Engineer: The target is a DesA/ISL3 alpha bundle tail domain-containing protein from Dyella sp., possibly just one domain of it. The site is a mostly helical surface with adjoining loops, and the binder is a nanobody.

Target sequence: RERMQAVLAKRPALKTVCEFRNRLAELMEQRGADQALKGLQQWIVEAEQSGIRALQEFAQRLKGYSVASSV

Starting nanobody: QVQLVESGGGLAKPGGSLRLSCVATGTISVILRMGWYRQAPGKDRELVAEINLLGKINYADSVKGRFTISRDDAKNAVYLQMSDLKSEDTAVYYCNILAVSGGRLLISLDAYWGQGTRVTVSS

Modelled complex:
Amino acid sequence: RERMQAVLAKRPALKTVCEFRNRLAELMEQRGADQALKGLQQWIVEAEQSGIRALQEFAQRLKGYSVASSV
Amino acid sequence: QVQLVESGGGLAKPGGSLRLSCVATGTISVILRMGWYRQAPGKDRELVAEINLLGKINYADSVKGRFTISRDDAKNAVYLQMSDLKSEDTAVYYCNILAVSGGRLLISLDAYWGQGTRVTVSS
Repeated sequence: RERMQAVLAKRPALKTVCEFRNRLAELMEQRGADQALKGLQQWIVEAEQSGIRALQEFAQRLKGYSVASSV
Repeated sequence: QVQLVESGGGLAKPGGSLRLSCVATGTISVILRMGWYRQAPGKDRELVAEINLLGKINYADSVKGRFTISRDDAKNAVYLQMSDLKSEDTAVYYCNILAVSGGRLLISLDAYWGQGTRVTVSS
């Protein structure tokens, strides 16, 4: 736990990706689809604005855009 | 317009094995969660096993150690390997997915259910 915090502090982009992953995991634990949808919409907006390609690409995939398979 | 195609049910003896399969087709951006529920006569539908996009798996206590869930995202498929079957496992098994469908400005998030496949375990 303390070791993981030290690793995350050294790699800000990794910390940001982990925070987005944790938020997505929490959304998937919700049983009510209406509440999960609202959180997912906000997740997508923030991921698109994150400046992190992996998050931006996943947000586009959620919105129904294809991601190039050769990348 | 999502369709779920279930297979693999049938009759088994106690101690036997069956493998259930469910394949989702239609307009799907991402499947967030896939799983299996079951409903025995006179009982409420209960969760058997589920697996989410991030790989987290939940099992009902009654099936832990006997059933194994897996998913194949390339095929939009979920599988349930059932081993050491017991008469208590007799039920209709339903595939369930939680899927995101994208429109350019809006997304939707919906749960989809299969028609059910019957599993009967009897001596």

Analyst: All structures and binding effects here are computed, and however plausible, none is measured. Numbering runs sequentially along each chain, without an antibody scheme. Each variant is built on and compared with the reference, meaning the best design so far.

Engineer: In the binder's CDR3, G102 only grazes target L62, K63 and G64. What does G102N do?

Analyst: It is predicted to be strongly deleterious, and the variant has no reliable binding pose. Glycine may allow a backbone turn or a close approach that asparagine cannot manage, though no new contacts are available to confirm that.

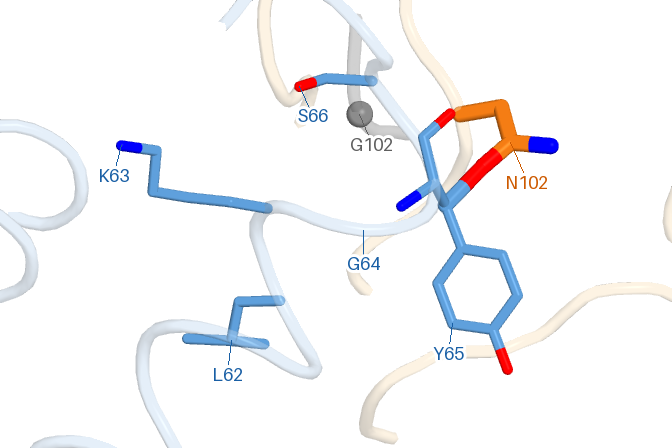
G102N beside target L62, K63 and G64, with old side chains in gray, new ones in orange and target residues in blue. Only one of the repeated predictions is pictured each time, with dashes for its possible hydrogen bonds; the text goes by what most predictions agree on, which may be fewer bonds.

Engineer: Binder N52 rests against target M28, while binder N58 just reaches target E29. What if N52Y and N58E are combined with G102R, at that same glycine?

Analyst: This variant is predicted to bind worse, and its placement is uncertain. Glutamate might repel target E29, or the larger residues at 52 and 102 might not fit, but the three effects cannot be separated.

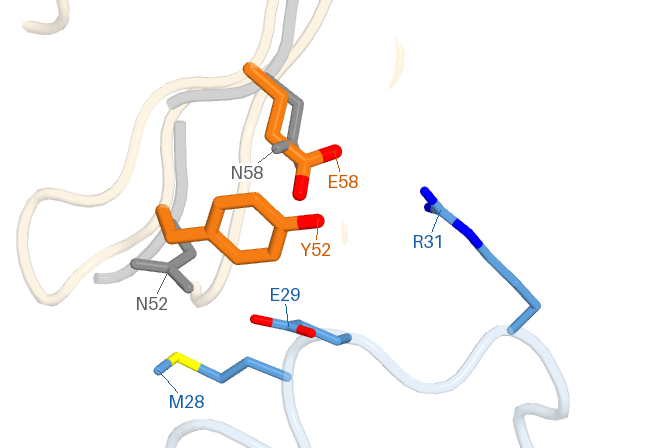
N52Y and N58E near target M28, E29 and R31.

Engineer: L109 in CDR3 lies against target A36 and L37. How does the shorter side chain of L109V fare?

Analyst: The mutation is predicted to be neutral, so leucine stays. Valine touches target A33 and L37. Binder L98 also meets target A33, and binder R33 gains a hydrogen bond to the target's Q30 backbone, while binder S29 loses its bond to the L62 backbone. These changes may roughly cancel.

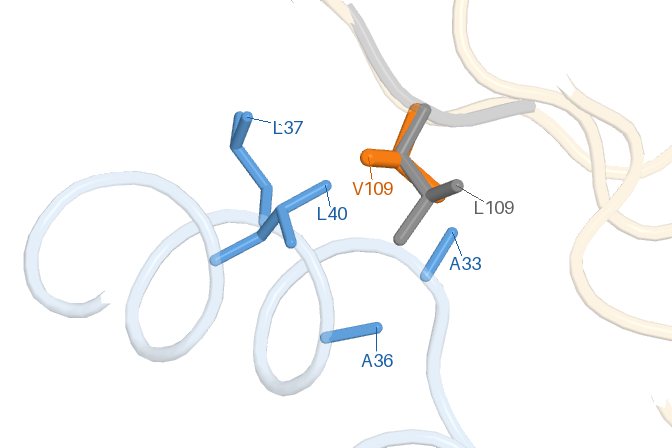
L109V with target A33, A36, L37 and L40.

Engineer: And L109F, which puts an aromatic ring where leucine meets target A36 and L37?

Analyst: Binding is predicted to be far worse, with no dependable pose. Phenylalanine is still hydrophobic, so the likely trouble is shape: a broad, rigid ring may not fit against this helix.

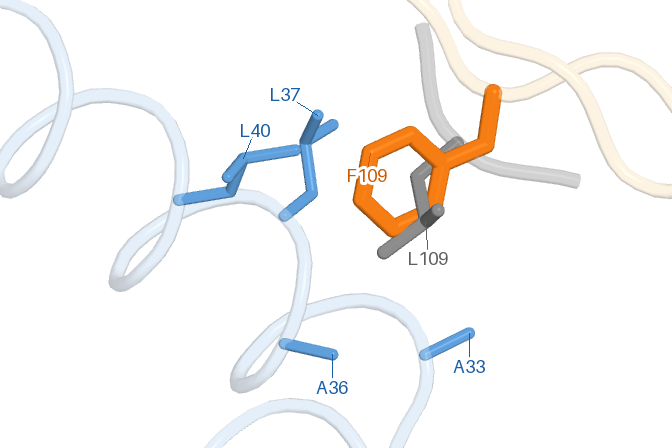
L109F with target A33, A36, L37 and L40.

Engineer: What about N58K, L98F and L106E together? Binder N58 skims target E29, and neither CDR3 leucine has a consistent target contact.

Analyst: The combination is predicted to be beneficial and becomes the reference, carrying all three mutations forward. K58 forms a salt bridge with target E29, despite sitting near the positive target R31. F98 covers target A33 and A36, whose small side chains plausibly leave room for a ring, while E106 has no regular partner. Binder R33 adds contact with target R31 and a hydrogen bond to the Q30 backbone. No single mutation can take the credit.

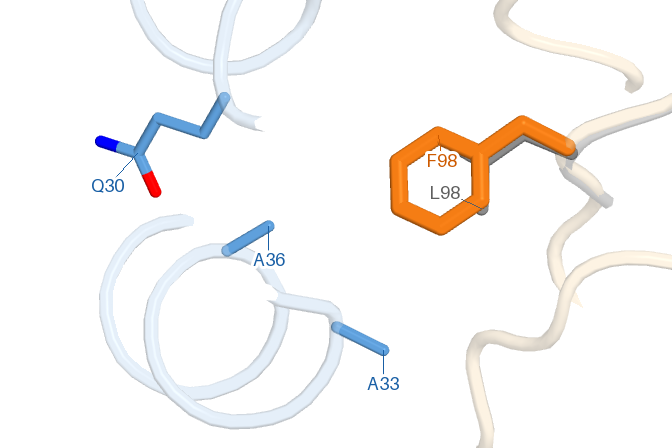
L98F beside target Q30, A33 and A36.

Engineer: Binder R33 now hydrogen-bonds to the backbone of target M28 and Q30 and leans on R31. Binder R104 contacts target Y65, and binder S108 brushes target L37. What follows from R33Q, R104F and S108I?

Analyst: They are predicted to be strongly deleterious, leaving no trustworthy pose. Glutamine may be too short to reproduce arginine's bonds to the target backbone, although either accompanying mutation could also be responsible.

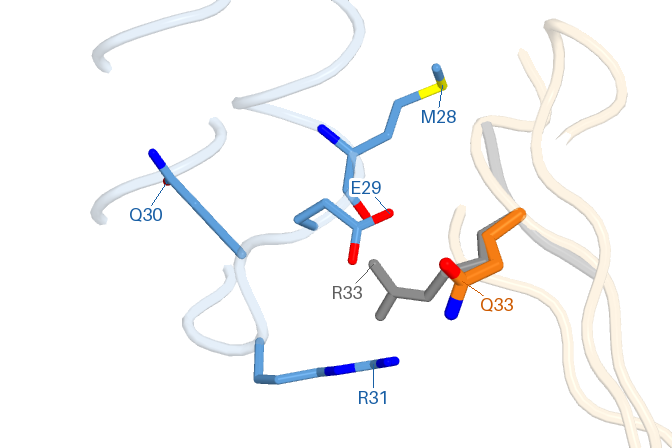
R33Q, with the variant overlaid on the reference pose, near target M28, E29, Q30 and R31.

Engineer: In CDR2, N52 still sits against target M28. How does N52T compare?

Analyst: It is predicted to bind better, so T52 joins the reference. Threonine touches the same methionine, and the contacts do not explain the gain. Its compact, branched, partly polar side chain may simply suit the space or the loop's shape.

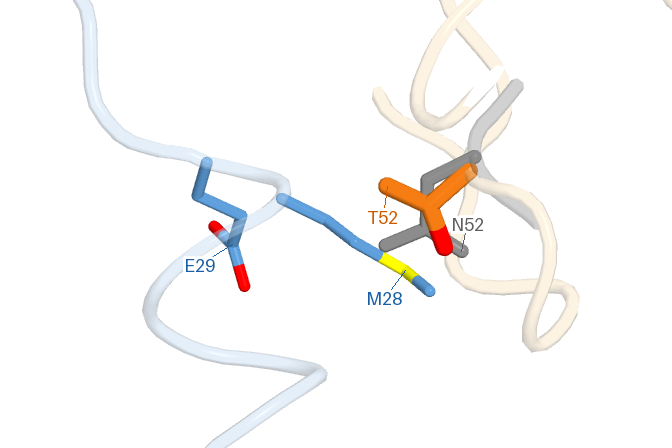
N52T next to target M28 and E29.

Engineer: In this reference, binder L109 still meets target A36 and L37. What does L109V do here?

Analyst: Again the predicted effect is neutral, and the reference keeps leucine. Valine holds on to target L37 but gives up A36, suggesting that this position can do without the alanine contact.

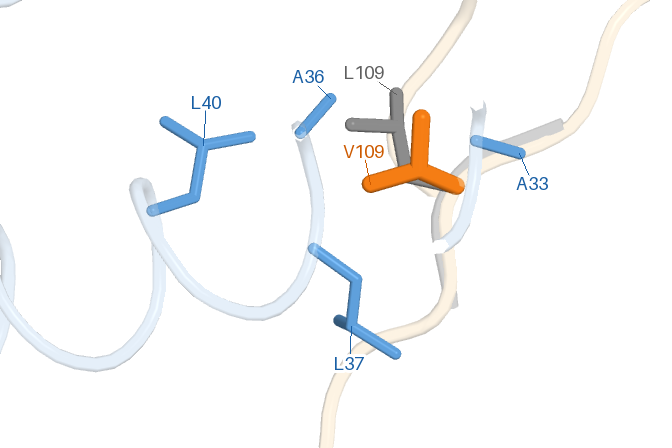
L109V near target A33, A36, L37 and L40.

Engineer: Consider L32W, R104M and L109I. Binder L32 touches target M28, R104 touches target Y65, and L109 touches target A36 and L37.

Analyst: That variant is predicted to bind far worse and cannot be placed with confidence. Tryptophan could crowd the area around target M28, but the result says little about any one of these mutations.

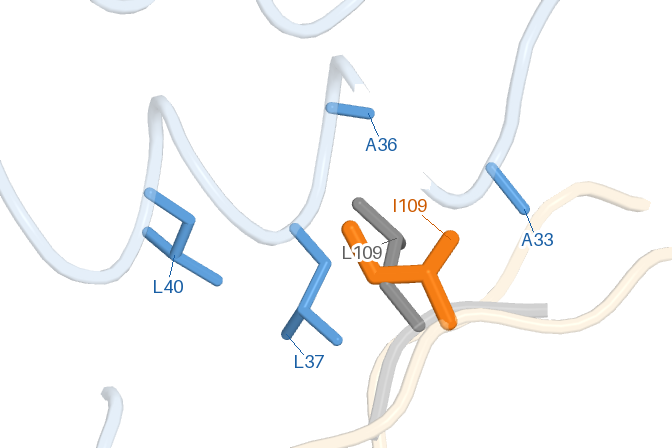
L109I alongside target A33, A36, L37 and L40.

Engineer: What of T52L, K56R and L109Q? Binder T52 contacts target M28, K56 lies along target E29 in a salt bridge, and L109 covers target A36 and L37.

Analyst: Together they are predicted to be highly deleterious, and no convincing pose emerges. Glutamine brings a polar amide to a hydrophobic patch, leucine removes threonine's hydroxyl, and arginine keeps the charge but changes its geometry. Any of these might contribute.

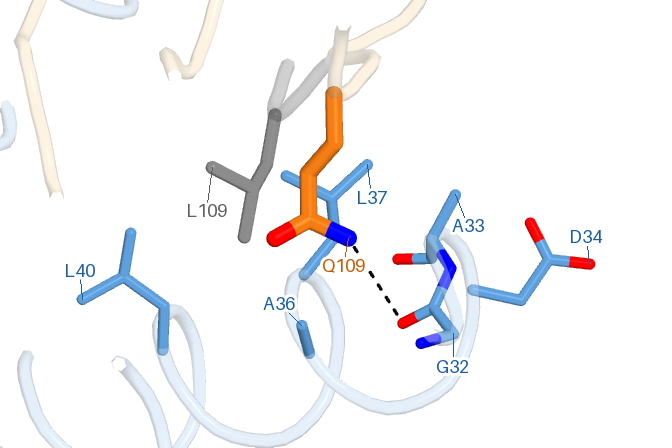
L109Q near target A33, D34, A36 and L37.

Engineer: Binder F98 lies over target A33 and A36. What happens with F98R?

Analyst: It is predicted to bind worse. Arginine keeps contact with target A33 and hydrogen-bonds to the backbone of target Q30 and R31. However, the A36 contact goes, binder R33 comes off target R31, and target E29 loses both its packing with binder K56 and its salt bridge with K58. The new hydrogen bonds apparently do not repay the loss of the ring and the disturbance nearby.

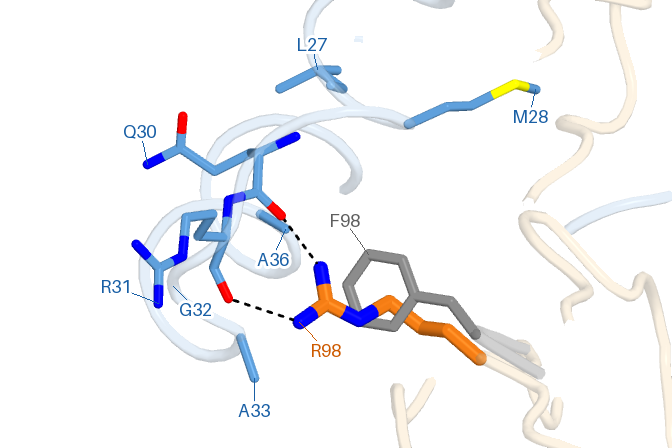
F98R among target Q30, R31, A33 and A36.

Engineer: Binder V30 touches target R61 and L62, T52 touches target M28, and K58 pairs with target E29 near R31. How do V30L, T52I and K58F fare?

Analyst: Much worse binding is predicted, without a credible pose. The variant enlarges one hydrophobic side chain and replaces two polar ones with hydrophobic ones, so crowding and lost polar interactions are both possible causes.

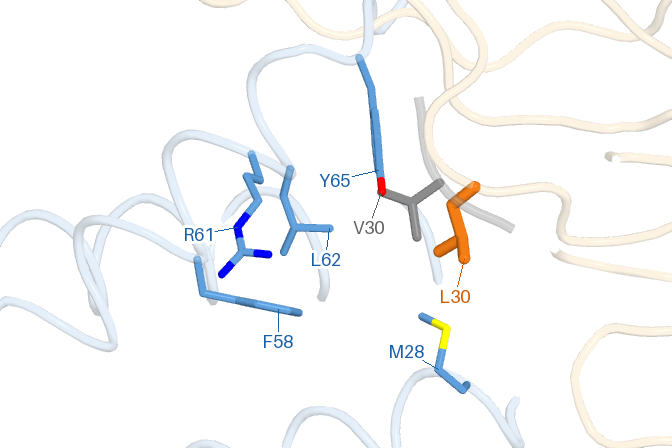
V30L near target M28, F58, R61 and L62.

Engineer: And K58R, F98V and R104W? The old residues supply, respectively, the salt bridge to target E29, the ring on target A33 and A36, and the contact with target Y65.

Analyst: This set is predicted to be strongly deleterious, and its position on the target is unresolved. Valine may fall short of the alanines that phenylalanine reaches, though its effect is not isolated.

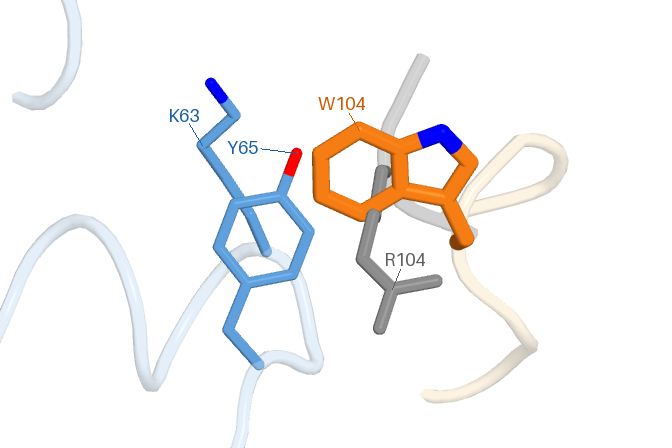
R104W, with the variant overlaid on the reference pose, beside target K63 and Y65.

Engineer: In CDR1, S29 now rests on target L62 without a hydrogen bond. What does S29N change?

Analyst: The mutation is predicted to be beneficial and enters the reference. Asparagine hydrogen-bonds to the target's L62 backbone and touches both L62 and G64, probably helped by its longer reach. Binder K58 loses its salt bridge to target E29, which suggests that this pairing is not essential.

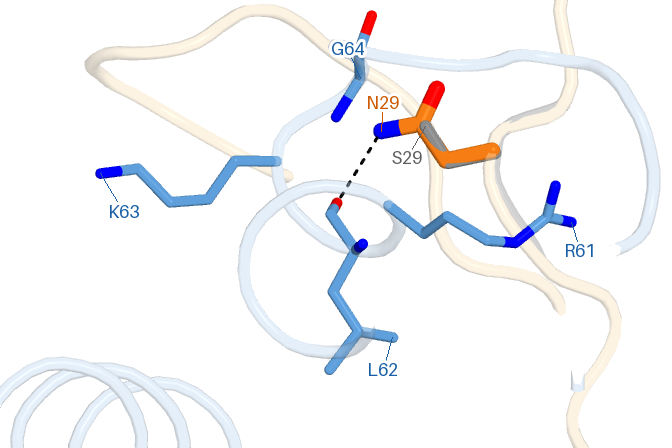
S29N beside target R61, L62, K63 and G64.

Engineer: Take L32R, R33Y and G103D. Binder L32 contacts target M28, R33 bonds to the target's M28 and Q30 backbone and touches R31, and G103 grazes target K63.

Analyst: The variant is predicted to bind far worse. R32 touches target M28 and takes over those backbone bonds, but Y33 only skims target M28, E29 and R31, and D103 remains marginal. Although binder V100 gains contact with M28, binder T52 and L54 lose it, and K56 no longer lies along target E29. Keeping the hydrogen bonds seems insufficient when the surrounding packing loosens.

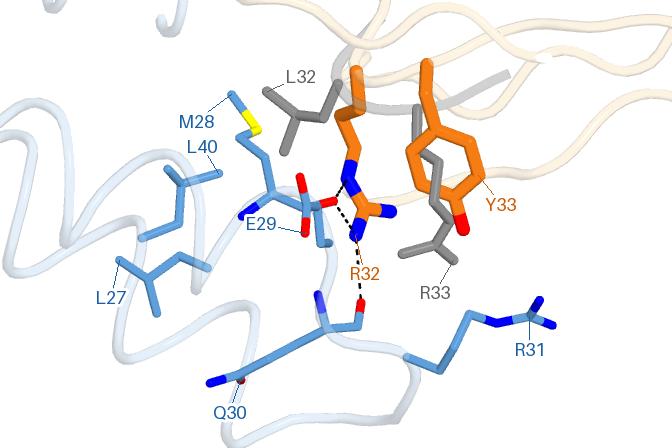
R33Y and L32R near target M28, E29, Q30 and R31.

Engineer: What about V30L, T52D and L53I? Binder V30 meets target R61 and L62, T52 meets target M28, and L53 meets target M28 and F58.

Analyst: A strongly deleterious effect is predicted. All three positions keep their partners, L30 adds target F58, and binder K58 regains its salt bridge. Yet binder R33 loses its bond to target Q30 and its packing with R31, and binder K56 loses its packing with target E29. A charged aspartate beside methionine may be costly, but the other mutations could share the blame.

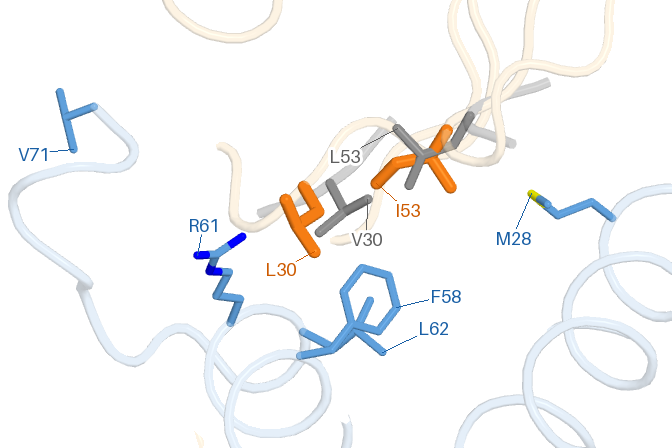
V30L and L53I with target M28, F58, R61 and L62.

Engineer: T52V swaps a hydroxyl for a methyl where the binder touches target M28. Does that matter?

Analyst: It is predicted to bind far worse. Valine still touches M28, and binder K56 loses its packing against target E29, a small change for so large an effect. Since valine and threonine have similar shapes, the hydroxyl probably matters, perhaps by organizing CDR2, although it shows no hydrogen bond to the target.

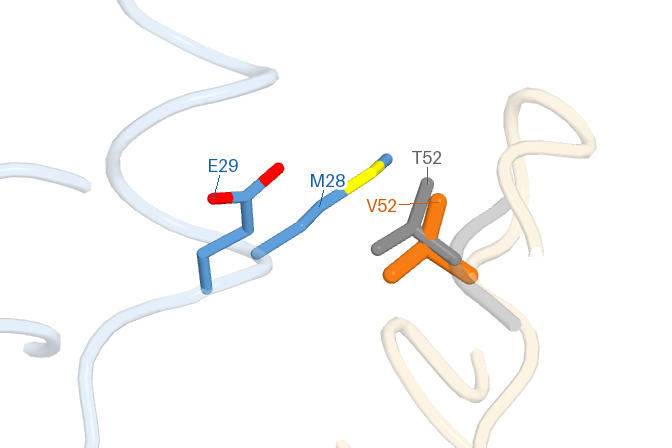
T52V next to target M28 and E29.

Engineer: Binder L32 also lies against target M28. How does L32P do?

Analyst: It is predicted to be deleterious. Proline keeps the M28 contact, binder R33 gains a bond to the target's E29 backbone, and binder L54 reaches target L24. Meanwhile, binder F98 loses target A36 and binder V100 loses target L40. Proline's constrained backbone may shift how the nanobody sits, at the expense of CDR3.

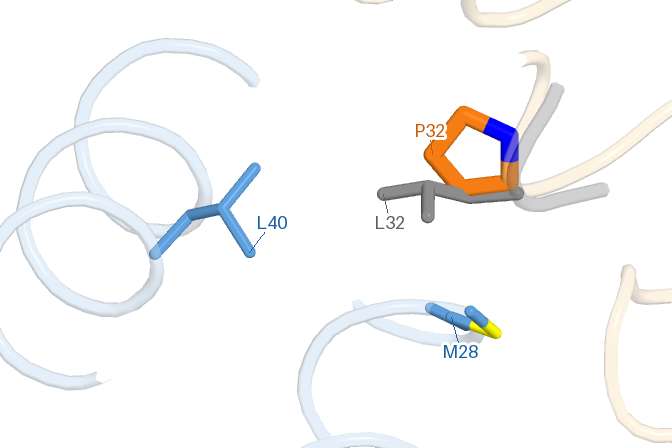
L32P near target M28 and L40.

Engineer: Binder R104 contacts target Y65 and shares a backbone-to-backbone hydrogen bond with target K63. What does R104T do?

Analyst: The mutation is predicted to be neutral, so arginine stays. Threonine retains the Y65 contact without the K63 bond, suggesting that neither that bond nor the positive charge is critical here.

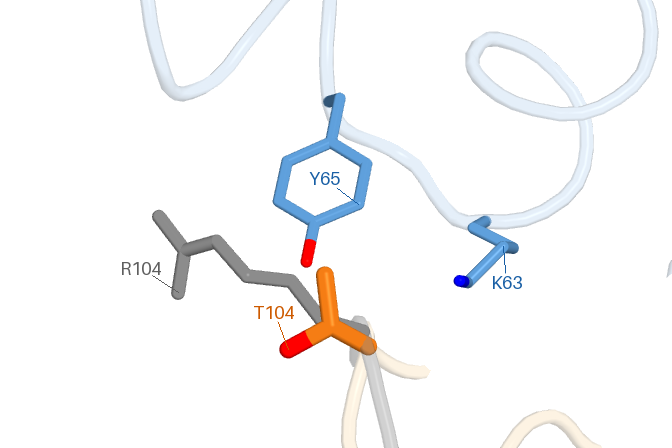
R104T beside target K63 and Y65.

Engineer: Which design comes out best overall?

Analyst: It is the reference carrying S29N, N52T, N58K, L98F and L106E. It is predicted to bind far better than the starting nanobody, with a confidently modelled interface.

Final sequence: QVQLVESGGGLAKPGGSLRLSCVATGTINVILRMGWYRQAPGKDRELVAEITLLGKIKYADSVKGRFTISRDDAKNAVYLQMSDLKSEDTAVYYCNIFAVSGGRLEISLDAYWGQGTRVTVSS

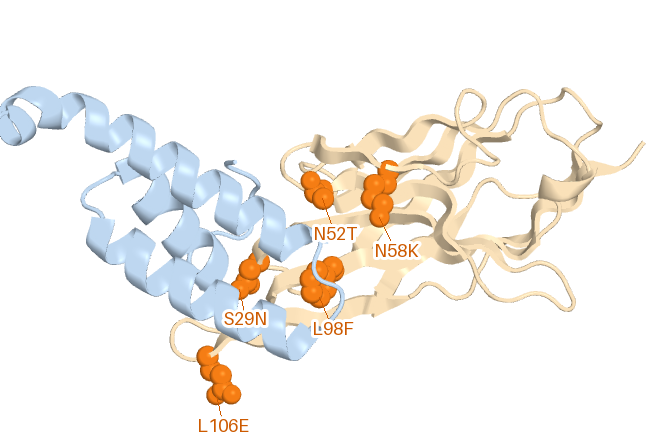
The whole final complex, with the target in pale blue, the binder in pale orange and side chains that differ from the start as orange spheres.

Engineer: What does this target want from a binder?

Analyst: The predictions favor surrounding target M28 with the binder's hydrophobic L32, L53 and L54, plus a small, hydroxyl-bearing threonine at 52. They also favor polar side chains that reach the target backbone, with binder N29 bonding to L62 and binder R33 to M28 and Q30. Binder E50 and K56 supply complementary charges for target R31 and E29, though neither is varied alone.

In CDR3, they favor an aromatic F98 over target A33 and A36, with aliphatic V100, I107 and L109 covering target L37, L40 and L62. Valine is tolerated at binder position 109, and threonine at 104. The clearest things to avoid in the binder come from single mutations: asparagine for glycine at 102, phenylalanine at 109, valine at 52, arginine at 98 and proline at 32. Across the site, the predictions favor added hydrogen bonds where the existing hydrophobic packing survives.